# Designing a nanobody against a cytidyltransferase-like protein

The target was a cytidyltransferase-like domain-containing protein from unclassified Elusimicrobiota, possibly just one domain of it: MRPRPLRRPRRTSALRRADLESKKPVTVFAAGCFNRIHPAHLRLLRQARVLGDVLVVVLSHDSHNRKPHSVASSLRKKRLEALGVADRVVVGDPHGFAATLRREKPDLLVLGYDQRLPDVETEQAVRAMGVTMVVMPWYPGKEDPRDARCD

The starting binder was this nanobody: QVQLQESGGGLVQAGGSLRLSCAVSGSTVSSLYMGWYRQAPGKQREFVASINPEGITFYRDSVKGRFTISRDNAKNTVYLQMNSLKPEDTAVYYCNAKRIRTGTYGGLSSYWGQGTQVTVSS

Co-folded model of the target and the binder:
């Protein structure tokens, strides 16, 4: 680690620190199963990316992805990574979405128009951590026959 | 190259309204992903609202229904209409413009205004 002149308190240190923190990347979180990747998923992810600076896509853990034609998280991760739309692709915590949020600590969570937080623990975690939620608007022609949800 | 100038901030009582403006120069506003972010003292900057080139709007959950982002292409300006203001809306509001670099989703050019103070008193 190189020493840095972070301690230059000529003006006000609080003001300088606020300027540095205001430039921190905004990390955007988008979650789902993504057993199949549809064009509407790509539109969602691209829009999520521009709401912040870094897009992390979180794939449901295999224990939460039990529909017919489910695809293993390792393969879903490979497929998403190959598309190049996300900065990181991670697999969600097997203990649930609240645990995933605590692990990854995003600034912003994007939900599809028909997605809901899965449980009360997750709702509480979002509030406690101060995660900003953005719900995609509904309108004709923007609907995806398969959303990012695990179903 | 892209420059952003916010205006319209001020002091207002809870329940009141303000309209923020962001004048854009150096590019056409409709070609950019335009947005509003805010920062209260001691807090991290947070997303408020955005409008994409197609005109689709996005809002943080806590302002949805109270705030409206809009764009006037003839004036090359983006607005944030803020209604039913609450003390927790008090912050410096920043206009932001993003341009996606060519090709795939590899990088963004991001431009910020200087900010305008909004203060909501009870």
């Amino acid at each position: 680690m190189r020493p840095r002149p972070l301690r230059r308190p000529r003006r006000t240190s609080a003001l300088r620190r606020a300027d540095l923190e205001s430039k921190k990347p905004v990390t955007v979180f988008a979650a789902g199963c993504f057993n199949r990747i549809h064009p509407a998923h790509l539109r969602l992810l691209r829009q999520a990316r521009v709401l912040g600076d870094v897009l992390v896509v979180v794939l449901s853990h295999d224990s939460h992805n039990r529909k017919p034609h489910s695809v293993a998280s390792s393969l879903r991760k490979k497929r998403l990574e190959a598309l190049g739309v996300a900065d990181r692709v991670v697999v969600g915590d097997p203990h649930g979405f609240a645990a995933t949020l605590r692990r990854e600590k995003p600034d912003l969570l994007v939900l599809g128009y028909d997605q809901r937080l899965p449980d009360v623990e997750t709702e509480q975690a979002v509030r406690a951590m101060g995660v900003t939620m953005v719900v995609m608007p509904w309108y004709p022609g923007k609907e995806d026959p398969r959303d990012a949800r695990c179903d | 190259q892209v420059q952003l100038q916010e205006s319209g901030g001020g002091l207002v009582q809870a329940g009141g309204s303000l309209r923020l403006s962001c004048a854009v120069s150096g590019s056409t506003v409709s070609s950019l992903y335009m947005g509003w972010y805010r920062q209260a003292p001691g807090k991290q900057r947070e997303f408020v609202a955005s409008i994409n080139p197609e005109g689709i709007t996005f809002y943080r959950d806590s302002v949805k229904g109270r705030f409206t982002i809009s764009r006037d292409n003839a004036k090359n300006t983006v607005y944030l209409q803020m209604n039913s203001l609450k003390p927790e809306d008090t912050a410096v509001y920043y206009c932001n413009a993003k341009r996606i670099r060519t090709g795939t989703y590899g990088g963004l050019s991001s431009y910020w205004g200087q900010g305008t103070q909004v203060t909501v008193s009870s």

The site centred on a target helix carrying R46, Q47, R49, V50 and L51, flanked by the region around G84 and the stretch from T132 to P137. The binder's F47 and F58 covered target L51 and V134, while its Y33, K98 and I100 gathered around target V50. Numbering runs sequentially along each chain, not by an antibody scheme. Every structure and binding effect here was computed, not measured, and may be mistaken.

## S31→D and F58→Y

We begin with S31→D in CDR1 and F58→Y in CDR2, which reduced predicted binding. Position 31 had no lasting contact either way. The tyrosine hydrogen-bonded to target Q47 but lost phenylalanine's packing on target L51 and V134. Binder N52 and Q44 also lost their hydrogen bonds to target Q47 and D107. Neither change could be blamed individually, and we kept the starting design.

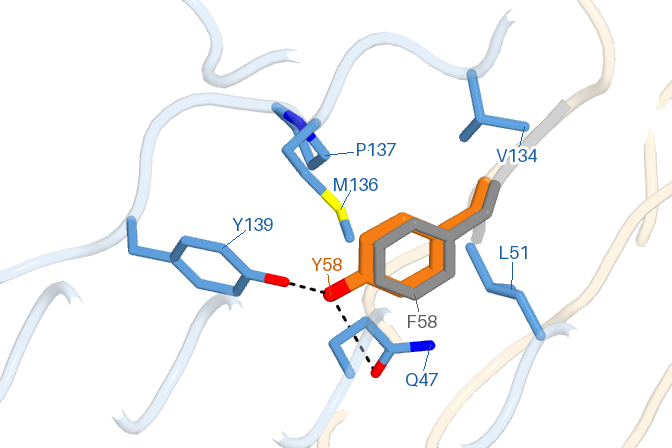
F58→Y near target Q47, L51, V134, M136 and P137, with the old side chain gray, the new one orange and target residues blue. Throughout, dashed lines are the polar contacts of just the one model drawn; the text goes by what most predictions agree on, which may be fewer bonds.

## L108→V

Changing the binder's L108→V in CDR3 improved predicted binding. Leucine had rested against target R49 and V50, and valine kept only R49. Losing a contact hardly explains a gain, though the shorter, branched side chain may have suited the loop better. This became the best design so far.

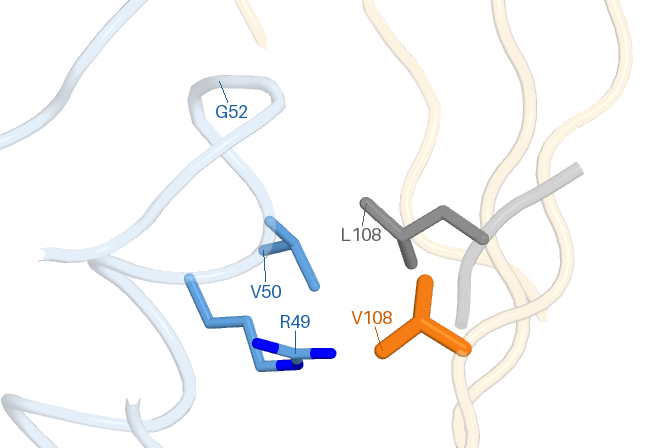
L108→V beside target R49, V50 and G52.

## V108→I and S110→N

The calculation disfavored V108→I with S110→N, both in CDR3. Isoleucine leaned on target R49 as valine had, and asparagine grazed target D53 where serine had no steady partner. Binder D61 even gained a backbone hydrogen bond with target M133. The contacts left the decline unexplained, and valine stayed.

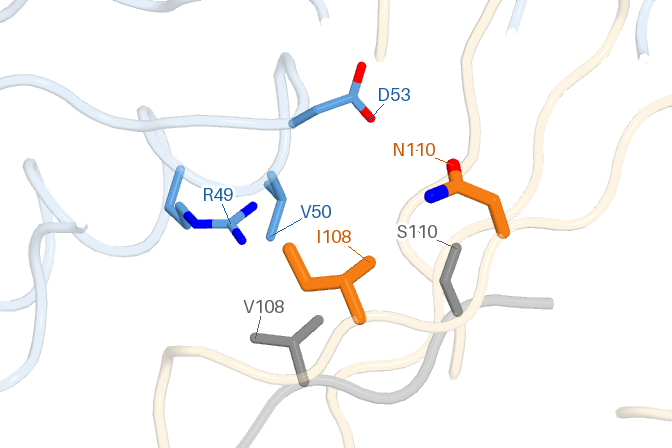
V108→I and S110→N with target R49, V50 and D53.

## Y33→T and G106→D

With Y33→T in CDR1 and G106→D in CDR3, predicted affinity was much lower. Tyrosine had covered target V50, and glycine's backbone had hydrogen-bonded to target R49 and G84. The variant could not be placed reliably, so its contacts were unknown. Removing the ring or replacing a flexible glycine with a charged residue could each have hurt. We discarded both changes.

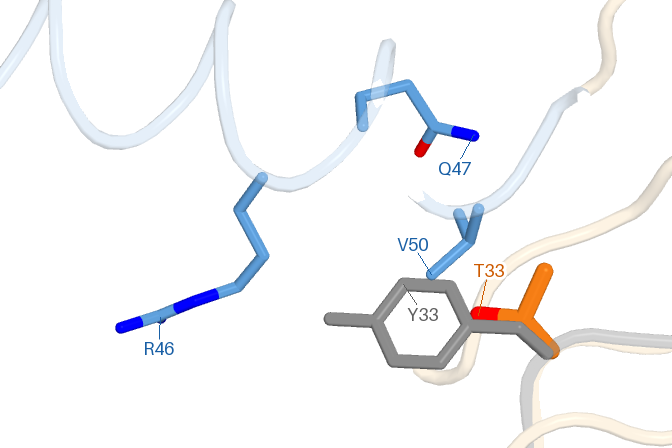
Y33→T near target R46, Q47 and V50, with the variant laid onto the earlier design's pose.

## V108→D

V108→D on its own reduced predicted binding sharply. Aspartate replaced valine's packing on target R49 with a salt bridge, which sounds attractive. But the binder shifted, and its Y105 came away from target L42 and V85. The charge pair apparently could not repay the lost nonpolar contact, so valine remained.

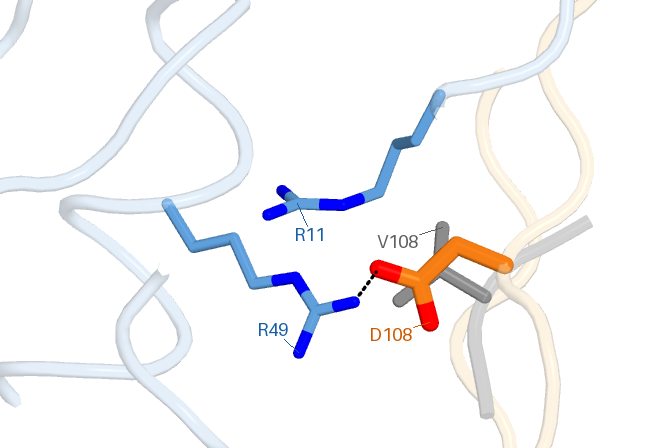
V108→D with target R11 and R49.

## Y59→M and G106→Y

Predicted affinity was lower for Y59→M in CDR2 with G106→Y. Methionine gave up a faint contact with target M133 and V134. The new tyrosine lay against target G84 and V85, without glycine's backbone hydrogen bonds. Binder F58 also left target V134, and binder Y105 left target L42 and V85. These scattered losses may have outweighed the new packing, and the pair was dropped.

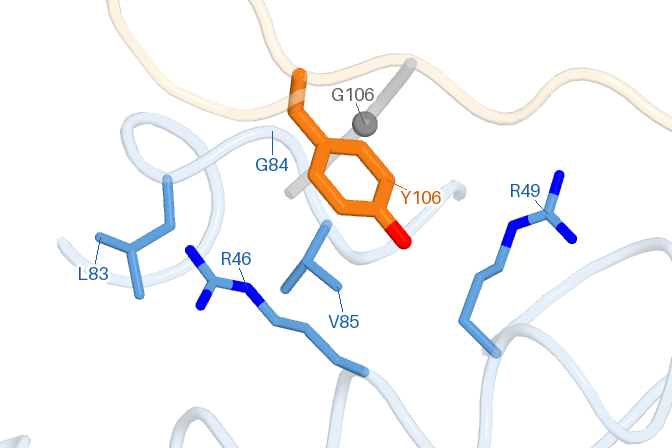
G106→Y beside target R46, R49, L83, G84 and V85.

## S50→H and G106→S

The calculation favored S50→H in CDR2 with G106→S. Serine 50 had scarcely reached target Q47 and L51, whereas histidine hydrogen-bonded to Q47 and pressed against target V50 and L51. Serine 106 only brushed target G84 in this model, without glycine's hydrogen bonds. A polar ring filling space beside the helix was a plausible source of the gain, although it was never tested alone. Both changes joined the best design so far.

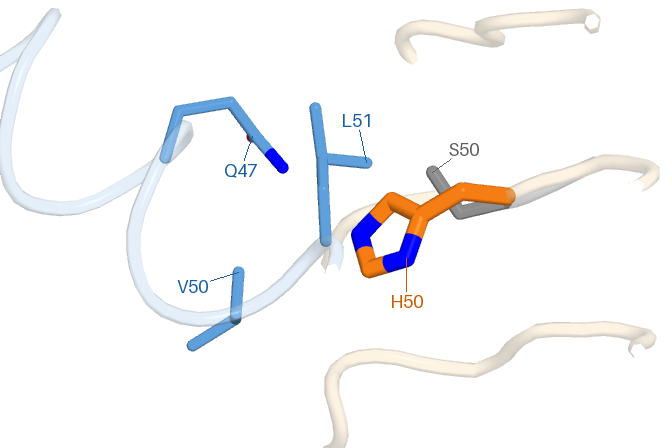
S50→H against target Q47, V50 and L51.

## E54→D and I100→F

Predicted binding improved with E54→D in CDR2 and I100→F in CDR3. Neither acid at 54 held a target contact. Phenylalanine met target R46 and V50, as isoleucine had, perhaps offering them a broader surface.

The binder also settled differently. Its Y37 gained packing on target V26, its R60 gained packing on target T132, and its Y105 backbone hydrogen-bonded to target R46. In exchange, binder Q44, H50 and K98 lost hydrogen bonds to target D107, Q47 and V50, respectively. We could not divide the credit, and carried both changes forward.

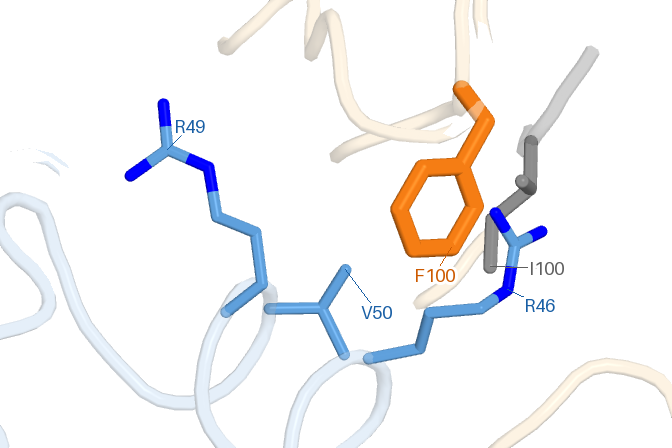
I100→F beside target R46, R49 and V50.

## N52→Y and F100→Q

N52→Y in CDR2 with F100→Q was strongly disfavored by the calculation. Asparagine had hydrogen-bonded to target Q47, and phenylalanine had covered target R46 and V50. No dependable pose emerged for the variant. Crowding at 52 or lost hydrophobic surface at 100 might have been responsible, and we kept neither change.

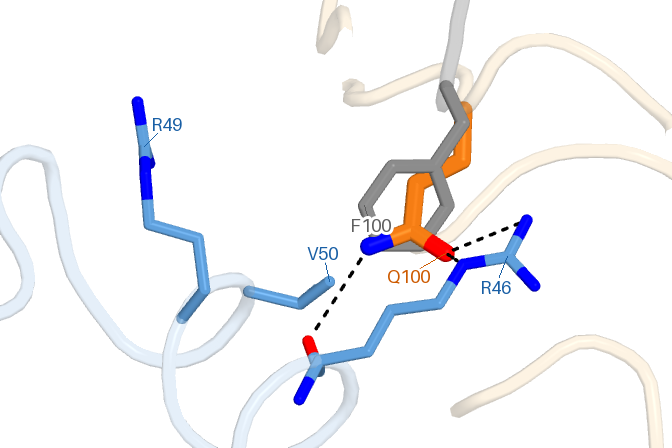
F100→Q with target R46, R49 and V50.

## Y105→T and Y111→L

In CDR3, Y105→T with Y111→L left predicted binding essentially unchanged. Threonine preserved the backbone hydrogen bond to target R46 but lost the ring's packing on target L42, R46 and V85. Position 111 had no stable contact before or after, and binder R60 lost its packing on target T132. The ring at 105 seemed more dispensable than it looked, but without a gain we kept it.

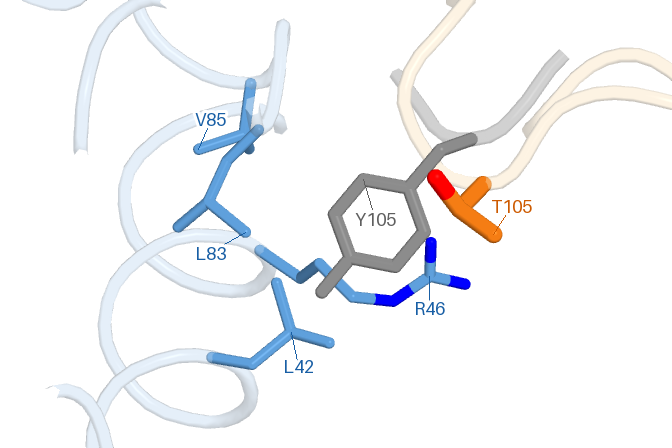
Y105→T near target L42, R46, L83 and V85.

## S106→N

Predicted affinity was about the same with S106→N. In the best design so far, serine now hydrogen-bonded to target R49 and G84 and rested on target V85. Asparagine bonded instead to target R46 and the backbone of target L83, and lay against G84 and V85. Binder R60 again lost its packing on target T132. This looked like an even trade of polar partners, and serine stayed.

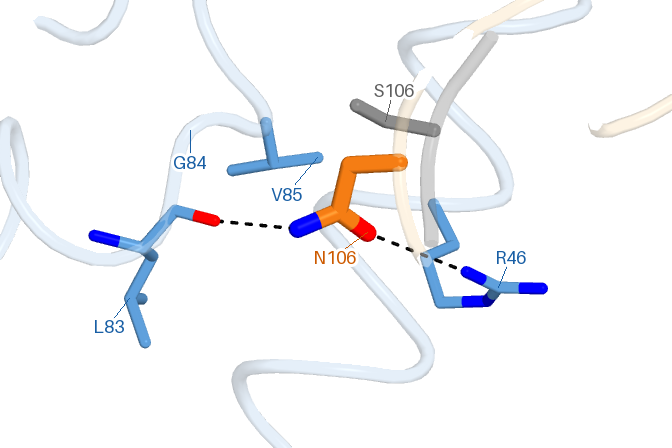
S106→N among target R46, L83, G84 and V85.

## F58→Y and F100→T

Combining F58→Y with F100→T reduced predicted binding. Tyrosine added a hydrogen bond to target Q47 but lost target L51 and M136. Threonine only skimmed target V50, where phenylalanine had covered both it and target R46. The binder moved, breaking the Y105 backbone bond to target R46 and the hold of binder S106 on target G84 and V85. We set the pair aside.

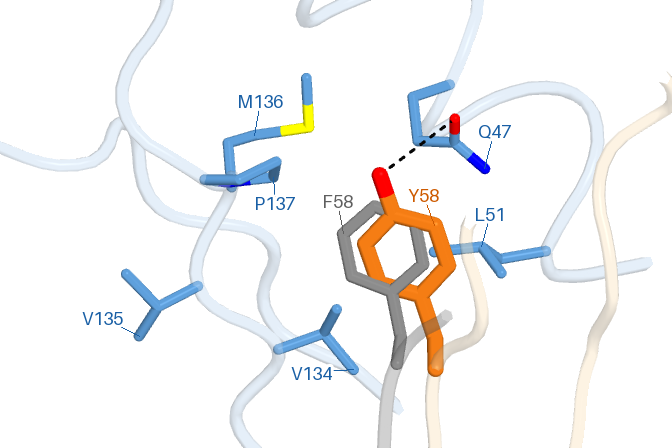
F58→Y, made alongside F100→T, near target Q47, L51, V134, M136 and P137.

## F58→Y

By itself, F58→Y left predicted binding about level. Tyrosine gained the hydrogen bond to target Q47 and kept phenylalanine's packing except on target L51. That pointed to F100→T as the likely cause of the preceding decline. It also cast suspicion on S31→D earlier, although that background was different. Phenylalanine stayed.

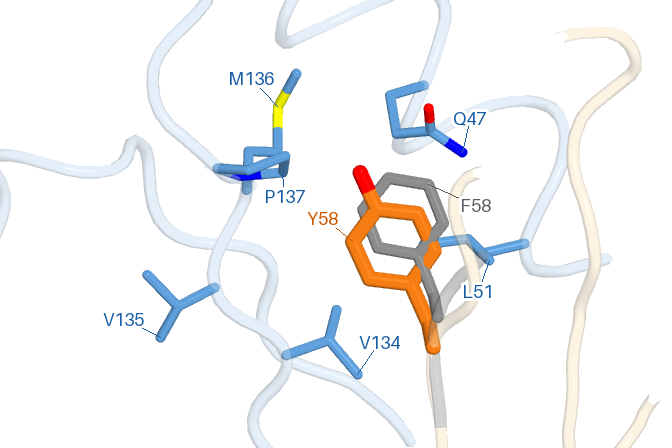
F58→Y alone beside target Q47, L51, V134, M136 and P137.

## F58→Y and Y111→L

The calculation was indifferent to F58→Y with Y111→L. Tyrosine again traded packing on target L51 for a hydrogen bond to target Q47, and position 111 still had no steady partner. Binder R60 lost its packing on target T132 at no apparent cost. Neither change was adopted.

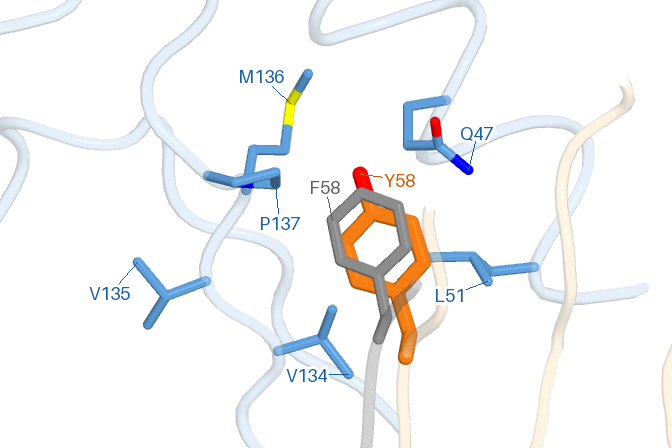
F58→Y, made alongside Y111→L, with target Q47, L51, V134, M136 and P137.

## Y105→L and S106→R

Y105→L with S106→R also left predicted affinity roughly unchanged. Leucine gave up tyrosine's contacts and just touched target L83 and G84. Arginine rested on G84 without serine's hydrogen bonds, and binder R60 lost its packing on target T132. Shedding these contacts so cheaply suggested a tolerant edge of the interface. The best design so far stood.

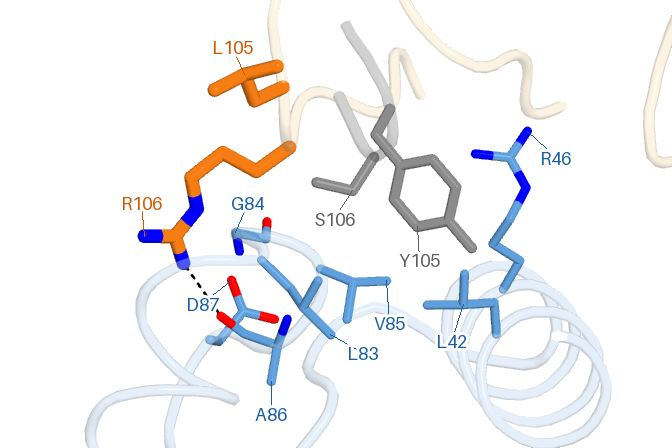
Y105→L and S106→R near target L42, R46, L83, G84 and V85.

## S106→R

With S106→R alone, predicted binding held steady. Arginine made only glancing contact with target G84, losing serine's hydrogen bonds and its packing on target V85. Binder Y105 lost its backbone bond to target R46, and binder R60 its packing on target T132, while binder Q39 gained a hydrogen bond to the backbone of target S22. Position 106 apparently had room for a long side chain, but we kept serine.

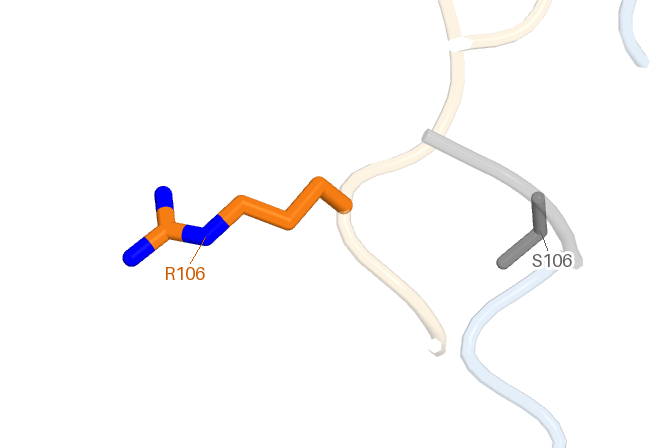
S106→R, with the old binder laid onto the new pose and no target residue close enough to draw.

## What this target wants

The best design overall carried S50→H, E54→D, I100→F, G106→S and L108→V. Its predicted binding was greatly improved over the start, and its interface was modelled with confidence.

Its sequence was: QVQLQESGGGLVQAGGSLRLSCAVSGSTVSSLYMGWYRQAPGKQREFVAHINPDGITFYRDSVKGRFTISRDNAKNTVYLQMNSLKPEDTAVYYCNAKRFRTGTYSGVSSYWGQGTQVTVSS

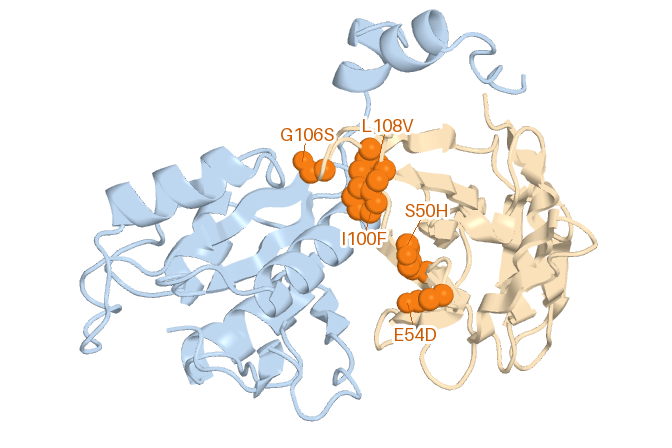
The whole final complex, with the target pale blue, the binder pale orange and side chains that differ from the start as orange spheres.

The predictions favored covering the target helix with rings and nonpolar surface. Binder Y33, H50, K98 and F100 surrounded target V50, while binder F47 and F58 spanned target L51 and V134. Position 58 accepted phenylalanine or tyrosine. Position 100 appeared to need hydrophobic bulk, although it was only ever changed in pairs. At binder position 108, against target R49, small nonpolar valine was preferred to leucine and strongly preferred to aspartate.

Polar contacts framed this core. Binder N52 bonded to target Q47, binder Y37 to the backbone of target L51, and binder R60 to target T132, while binder R45 formed a salt bridge with target D53. Binder positions 105 and 111 were forgiving, and 106 accepted serine, asparagine or arginine.

The calculations argued against aspartate at binder position 108 and, less directly, against polar replacements at 100, shrinking Y33 or enlarging N52. Above all, they favored preserving the packing around the helix, since a new hydrogen bond or salt bridge was no guarantee of higher predicted affinity.